Student: The target is an AA1-like domain-containing protein from Penicillium: MQLTSFIPVLLSTLSLTTAAPQGAPSVYKSNDLEIQGSPGGVAWRFDISAPSSENSPAFSTHCQGTSTNMTLCADKNITAQVRPLSDPHYNIWVQHHWAKWDGKYRQDFWQSGDVNVTKSTHHFQIKPNSFYGVA

The starting nanobody, numbered sequentially, is: EVQLVESGGGLVQTGGSLRLSCTASGSISNMIFMGWYRQVPGTQYELVAGILQFGQKIYEDSVKGRFTISRDNAKNTLYLQMNSLKPEDTGMYYCAGLRQRGGDSSWGQGTQVTVSS

Computed backbone of the complex, before any changes:
Amino acid sequence: MQLTSFIPVLLSTLSLTTAAPQGAPSVYKSNDLEIQGSPGGVAWRFDISAPSSENSPAFSTHCQGTSTNMTLCADKNITAQVRPLSDPHYNIWVQHHWAKWDGKYRQDFWQSGDVNVTKSTHHFQIKPNSFYGVA
Amino acid sequence: EVQLVESGGGLVQTGGSLRLSCTASGSISNMIFMGWYRQVPGTQYELVAGILQFGQKIYEDSVKGRFTISRDNAKNTLYLQMNSLKPEDTGMYYCAGLRQRGGDSSWGQGTQVTVSS
Repeated sequence: MQLTSFIPVLLSTLSLTTAAPQGAPSVYKSNDLEIQGSPGGVAWRFDISAPSSENSPAFSTHCQGTSTNMTLCADKNITAQVRPLSDPHYNIWVQHHWAKWDGKYRQDFWQSGDVNVTKSTHHFQIKPNSFYGVA
Repeated sequence: EVQLVESGGGLVQTGGSLRLSCTASGSISNMIFMGWYRQVPGTQYELVAGILQFGQKIYEDSVKGRFTISRDNAKNTLYLQMNSLKPEDTGMYYCAGLRQRGGDSSWGQGTQVTVSS
């Protein structure tokens, strides 16, 4: 049996809902992850990309930081956070923001996901699992 | 759950100014988005001004240069300074916020702004 299409999310005022997107979301992919922990903190870097999907634009950007705080990537629509778990494990979270104008009405969208990795991981994928918007 | 309460609305003449305040019951420092929306009853809400997590500001074209959004994390308060008000700025103004990483949202009860000719 074919799955029926999801009903489009009606963006009333501040109806901030996590709704399944129409169609499969694009997977975020990175092939060059480097993480280094130290007494002074964590240093991390990776390139990351996703193709466009029905509901989200494509992106390709470089992300890096020296803290566990949320950090803007080179593309300011992309935010990353690398958080330590128990050694040698880390969580990588990535968020994609984009906006649309329909006349004087603006919609903003955020899609995000995360994955657990280790210090020796260089390739990872994130399947987005959260989607929300503001209109 | 953060509760948002707007204040500062009222009646003003064309060309006047108002400052709206939106006070949160908890920390706003982890909001990925906060904004002011306005509505004339029976219409869709329109974003008037917004502020993103890292301080980027968004303005609807008709208010650029006249309105200024700002945020004071120490006071858990979002502001909208409205100058050079016009009758078309009349409406109910709502404060909204979206928390990071969970999508929890908050929406105030609104404050009325009326701009007379």

Tutor: All structures and binding outcomes here are computed rather than measured.

Student: The first mutant swaps the binder's phenylalanine 33 to methionine, glutamine 56 to glutamate and arginine 99 to serine. Phe33 rests against the target's Trp110 and Val134; the other two make no steady contact.

Tutor: It is a better predicted binder and becomes the reference. The pose shifts, Met33 meets the target's Asp108 and Trp110, and Glu56 forms a salt bridge with its Lys76. Ser99 has no lasting partner. The charge pair plausibly helps, but the swaps' effects cannot be separated.

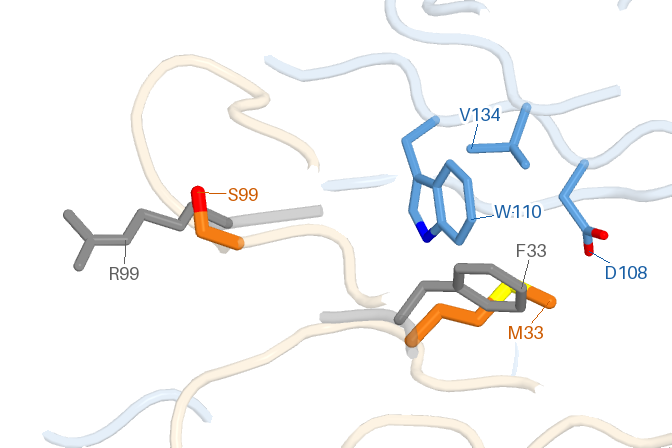
Phenylalanine 33 to methionine and arginine 99 to serine, old side chains gray and new orange, with target Asp108, Trp110 and Val134 in blue. Throughout, dashed lines are the polar contacts of just the one model drawn; a bond that most other predictions lack is treated as absent in the text.

Student: What about serine 105 to arginine in CDR3? In the reference, that serine has no steady contact.

Tutor: This gives a better predicted binder, our new reference. Arg105 hydrogen-bonds to the backbone of target Gly133, and in the shifted pose the binder's Leu98 gains target Val134. The longer side chain probably bridges a gap serine cannot.

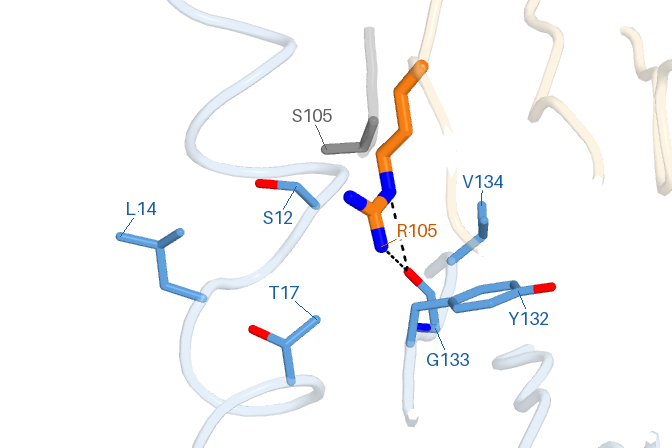
Serine 105 to arginine, with target Tyr132, Gly133 and Val134.

Student: And glycine 102 to proline? This CDR3 glycine only grazes the target's Tyr132.

Tutor: The mutant is a far poorer predicted binder. Proline settles against Tyr132, but the pose moves and the binder's Arg101 loses target Met70 and its hydrogen bond to Gln81. Proline's rigid backbone may distort the loop.

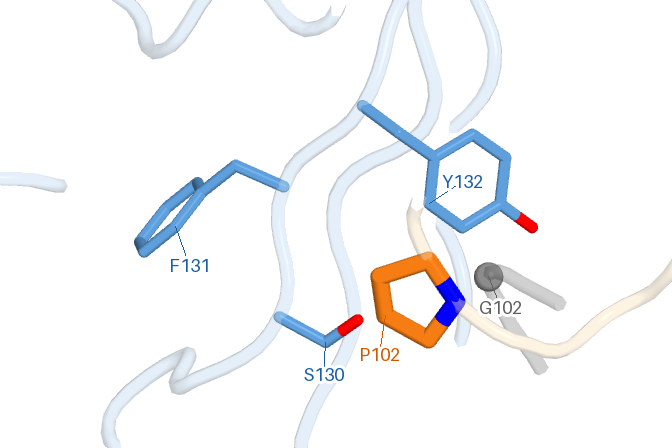
Glycine 102 to proline, with target Phe131 and Tyr132.

Student: Leu98, in CDR3, touches the target's Trp110 and Val134. What does leucine 98 to tryptophan do?

Tutor: It makes a poorer predicted binder. Tryptophan trades Trp110 for Tyr132, and the binder's Glu46 loses its salt bridge to target Lys104, while Arg105 loses its hydrogen bond. The bulky ring seems to push the binder out of position.

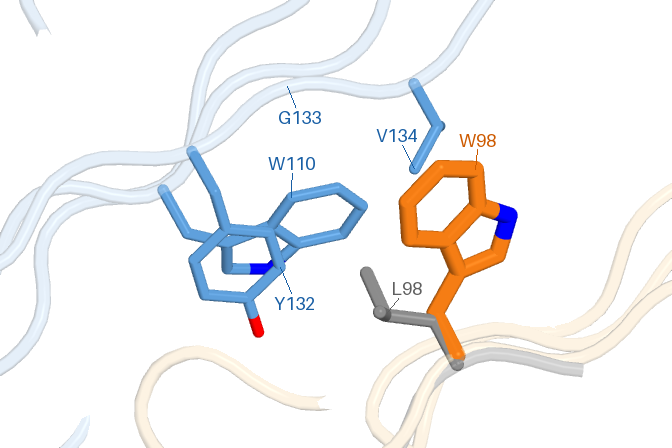
Leucine 98 to tryptophan, with target Trp110, Tyr132 and Val134.

Student: Take isoleucine 32 to proline, phenylalanine 54 to glycine and arginine 101 to proline together. On the target, Ile32 touches Trp110; Phe54 covers Met70, Thr71, Leu72 and Thr79; Arg101 meets Met70 and Trp93 and hydrogen-bonds to Gln81.

Tutor: That is a far poorer predicted binder, with no reliable placement on the target. All three CDRs lose a contacting side chain, so no single swap can be blamed.

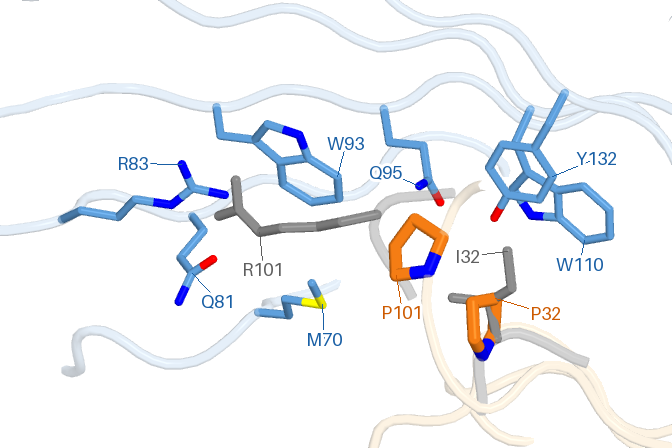
Arginine 101 to proline and isoleucine 32 to proline, with target Met70, Gln81 and Trp110.

Student: How about phenylalanine 54 to tryptophan, glutamate 56 to tyrosine and arginine 101 to lysine? These positions hold the target's Met70 patch, Lys76 and Gln81, respectively.

Tutor: A far poorer predicted binder results, and its position is uncertain. Tyrosine cannot form the salt bridge, tryptophan may crowd the patch, and lysine offers fewer hydrogen bonds. Any of these could matter.

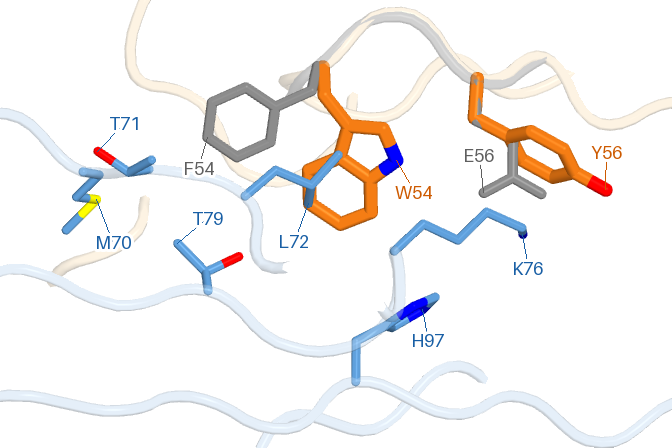
Phenylalanine 54 to tryptophan and glutamate 56 to tyrosine, overlaid on the reference pose, with target Met70, Leu72 and Lys76.

Student: And leucine 98 to tyrosine, at the contact with target Trp110 and Val134?

Tutor: This is a poorer predicted binder. Tyrosine keeps only Val134, the pose shifts, and the binder's Glu46, Phe54 and Arg101 each lose an interaction. An aromatic ring apparently fits here less well than leucine.

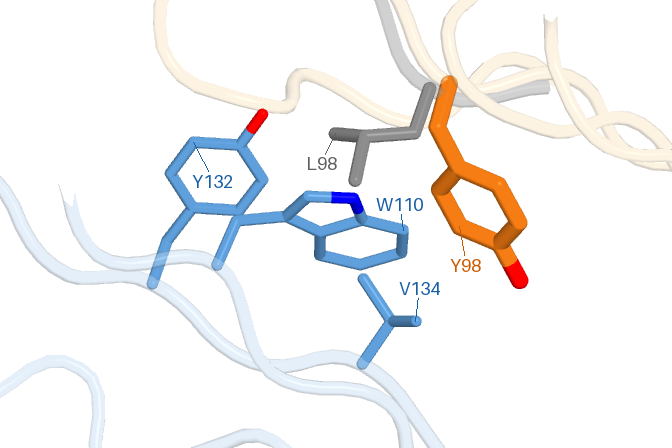
Leucine 98 to tyrosine, with target Trp110, Tyr132 and Val134.

Student: Met33, in CDR1, lies against the target's Asp108 and Trp110. What follows from methionine 33 to valine?

Tutor: A far poorer predicted binder, with no dependable model of the complex. Valine is also hydrophobic, but probably too short to reach as methionine or the original phenylalanine does.

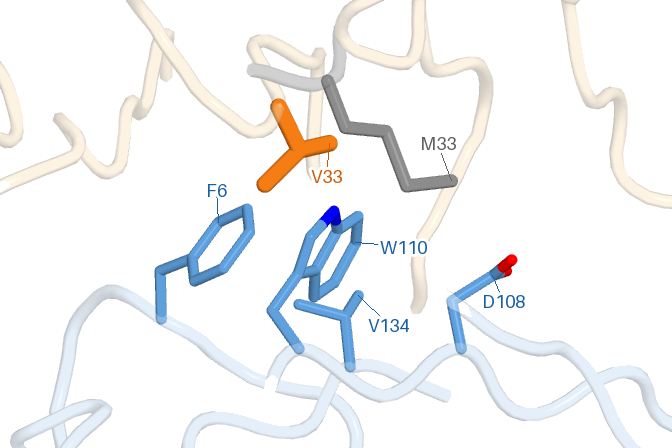
Methionine 33 to valine, with target Asp108 and Trp110.

Student: What about phenylalanine 54 to valine alone? That CDR2 ring spans target Met70, Thr71, Leu72 and Thr79.

Tutor: The mutant is a far poorer predicted binder and cannot be placed reliably. Valine likely covers too little of that patch.

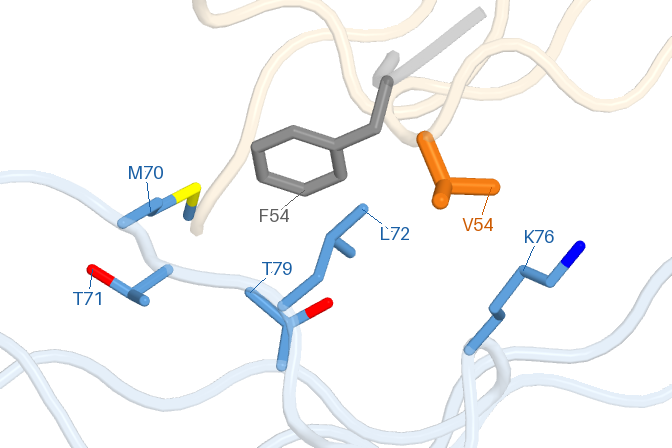
Phenylalanine 54 to valine, with target Met70, Thr71, Leu72 and Thr79.

Student: Next is isoleucine 58 to valine, where CDR2 leans on the target's Arg106.

Tutor: It is a poorer predicted binder. Valine still touches Arg106, yet the binder's Leu98 loses target Val134 and Arg105 loses its hydrogen bond. The local contacts do not explain those distant losses.

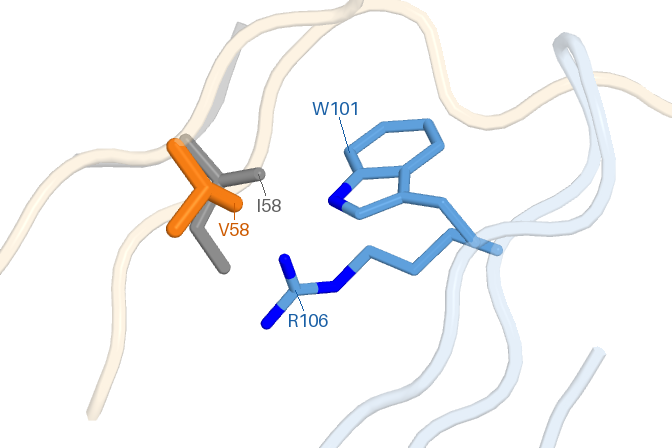
Isoleucine 58 to valine, with target Trp101 and Arg106.

Student: Consider glutamate 56 to tryptophan, isoleucine 58 to glutamate and glutamine 100 to tryptophan. The old residues touch target Lys76, Arg106 and Met70, respectively.

Tutor: Together they give a far poorer predicted binder, with no trustworthy arrangement. Losing the salt bridge, charging a hydrophobic contact and adding bulk are all possible causes.

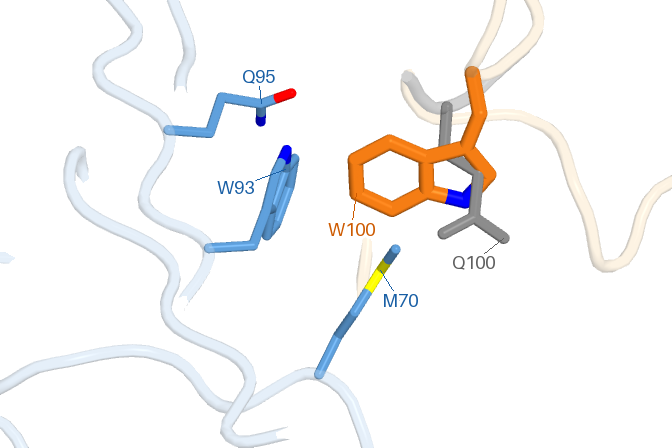
Glutamine 100 to tryptophan, with target Met70, Trp93 and Gln95.

Student: And phenylalanine 54 to proline, over the target's Met70 and Leu72?

Tutor: This mutant is a far poorer predicted binder, without a convincing placement. Proline's small ring presumably cannot cover the same surface, and it may also bend CDR2.

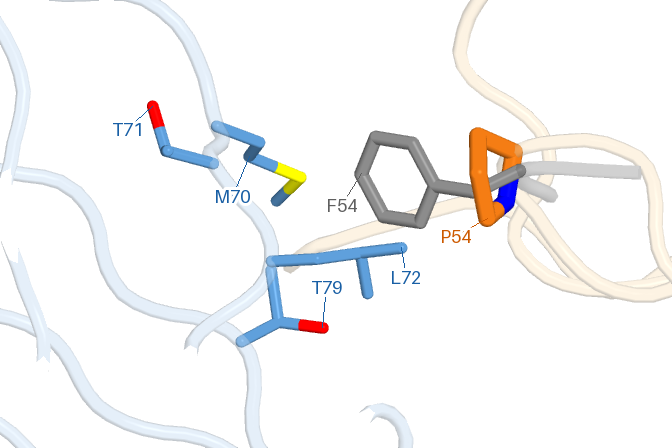
Phenylalanine 54 to proline, with target Met70, Thr71, Leu72 and Thr79.

Student: What does isoleucine 32 to glutamine do? This CDR1 residue touches only the target's Trp110.

Tutor: It yields a better predicted binder, which becomes the reference. Glutamine keeps Trp110, lies against Tyr132 and hydrogen-bonds to both Gln95 and Tyr132. As the pose shifts, the binder's Arg105 moves its hydrogen bond to the backbone of target Ala135. The amide likely satisfies polar groups that isoleucine cannot.

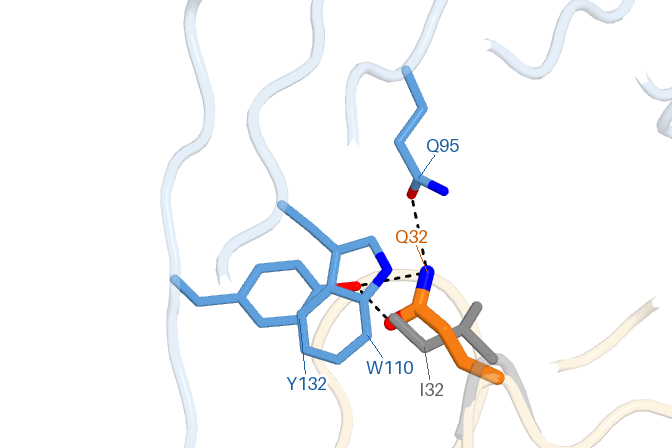
Isoleucine 32 to glutamine, with target Gln95, Trp110 and Tyr132.

Student: Leu98 now touches target Trp110, Tyr132 and Val134. How does leucine 98 to glutamate fare?

Tutor: It is a poorer predicted binder. Glutamate hydrogen-bonds to Tyr132 but gives up Trp110, while the binder's Gln32 loses its packing against Tyr132 and Gly102 its backbone hydrogen bond there. A charge probably suits this largely hydrophobic spot poorly.

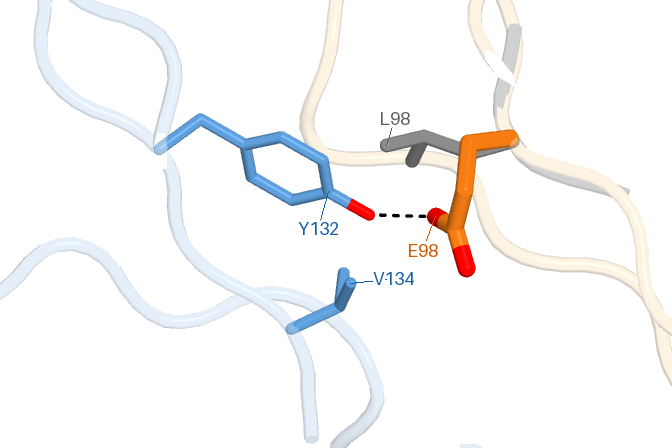
Leucine 98 to glutamate, with target Tyr132 and Val134.

Student: And arginine 105 to phenylalanine? The arginine touches target Val134 and hydrogen-bonds to Ala135's backbone.

Tutor: As a predicted binder it is about equal, so the reference stays. The pose shifts and the ring meets target Leu14, Leu16 and Val134. Hydrophobic contact seems to compensate for the missing hydrogen bond.

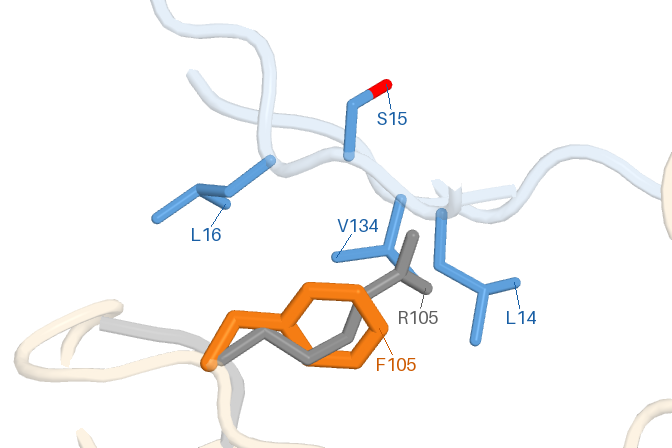
Arginine 105 to phenylalanine, with target Leu14, Leu16 and Val134.

Student: What about phenylalanine 54 to threonine, at the target's four-residue Met70 patch?

Tutor: That makes a far poorer predicted binder. Threonine retains only Leu72, and the binder's Glu56 loses its salt bridge to target Lys76. The ring may therefore also position its neighbor.

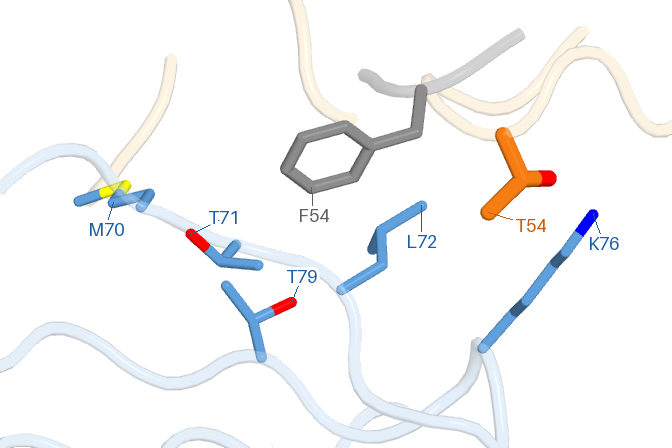
Phenylalanine 54 to threonine, with target Met70, Leu72 and Lys76.

Student: And arginine 105 to glutamate, beside target Val134 and Ala135?

Tutor: The result is a poorer predicted binder. Glutamate only brushes Val134. It probably offers neither arginine's hydrogen-bond donors nor phenylalanine's hydrophobic surface.

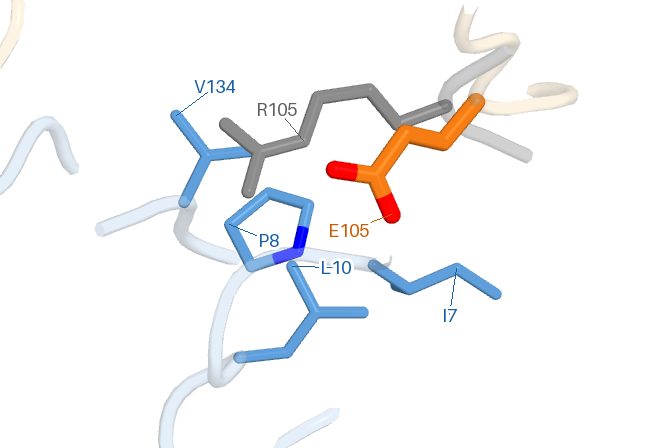
Arginine 105 to glutamate, with target Leu10 and Val134.

Student: Which design is best overall?

Tutor: The reference carrying Gln32, Met33, Glu56, Ser99 and Arg105. It is a far better predicted binder than the start, with a confidently modelled interface: EVQLVESGGGLVQTGGSLRLSCTASGSISNMQMMGWYRQVPGTQYELVAGILQFGEKIYEDSVKGRFTISRDNAKNTLYLQMNSLKPEDTGMYYCAGLSQRGGDRSWGQGTQVTVSS

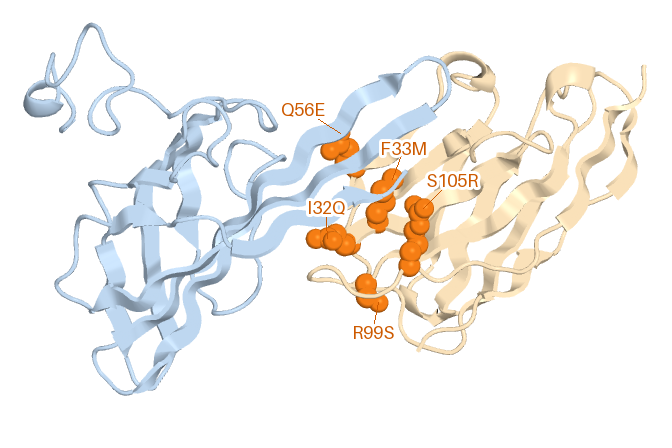
The final complex, target pale blue and binder pale orange, with side chains that differ from the start as orange spheres.

Student: What does this target want from a binder?

Tutor: The predictions favor phenylalanine at binder position 54, covering the target's Met70 patch, and isoleucine at 58 against its Arg106. Around the target's Trp110 and Tyr132, they favor a hydrogen-bonding glutamine at 32, a long hydrophobic residue at 33 and leucine at 98. Position 105 accepts arginine or phenylalanine. Glu56 and Arg101 pair with target Lys76 and Gln81, though neither is tested alone.

They disfavor smaller side chains at binder positions 33, 54 and 58, aromatic rings at 98, glutamate at 98 or 105, and proline at 102.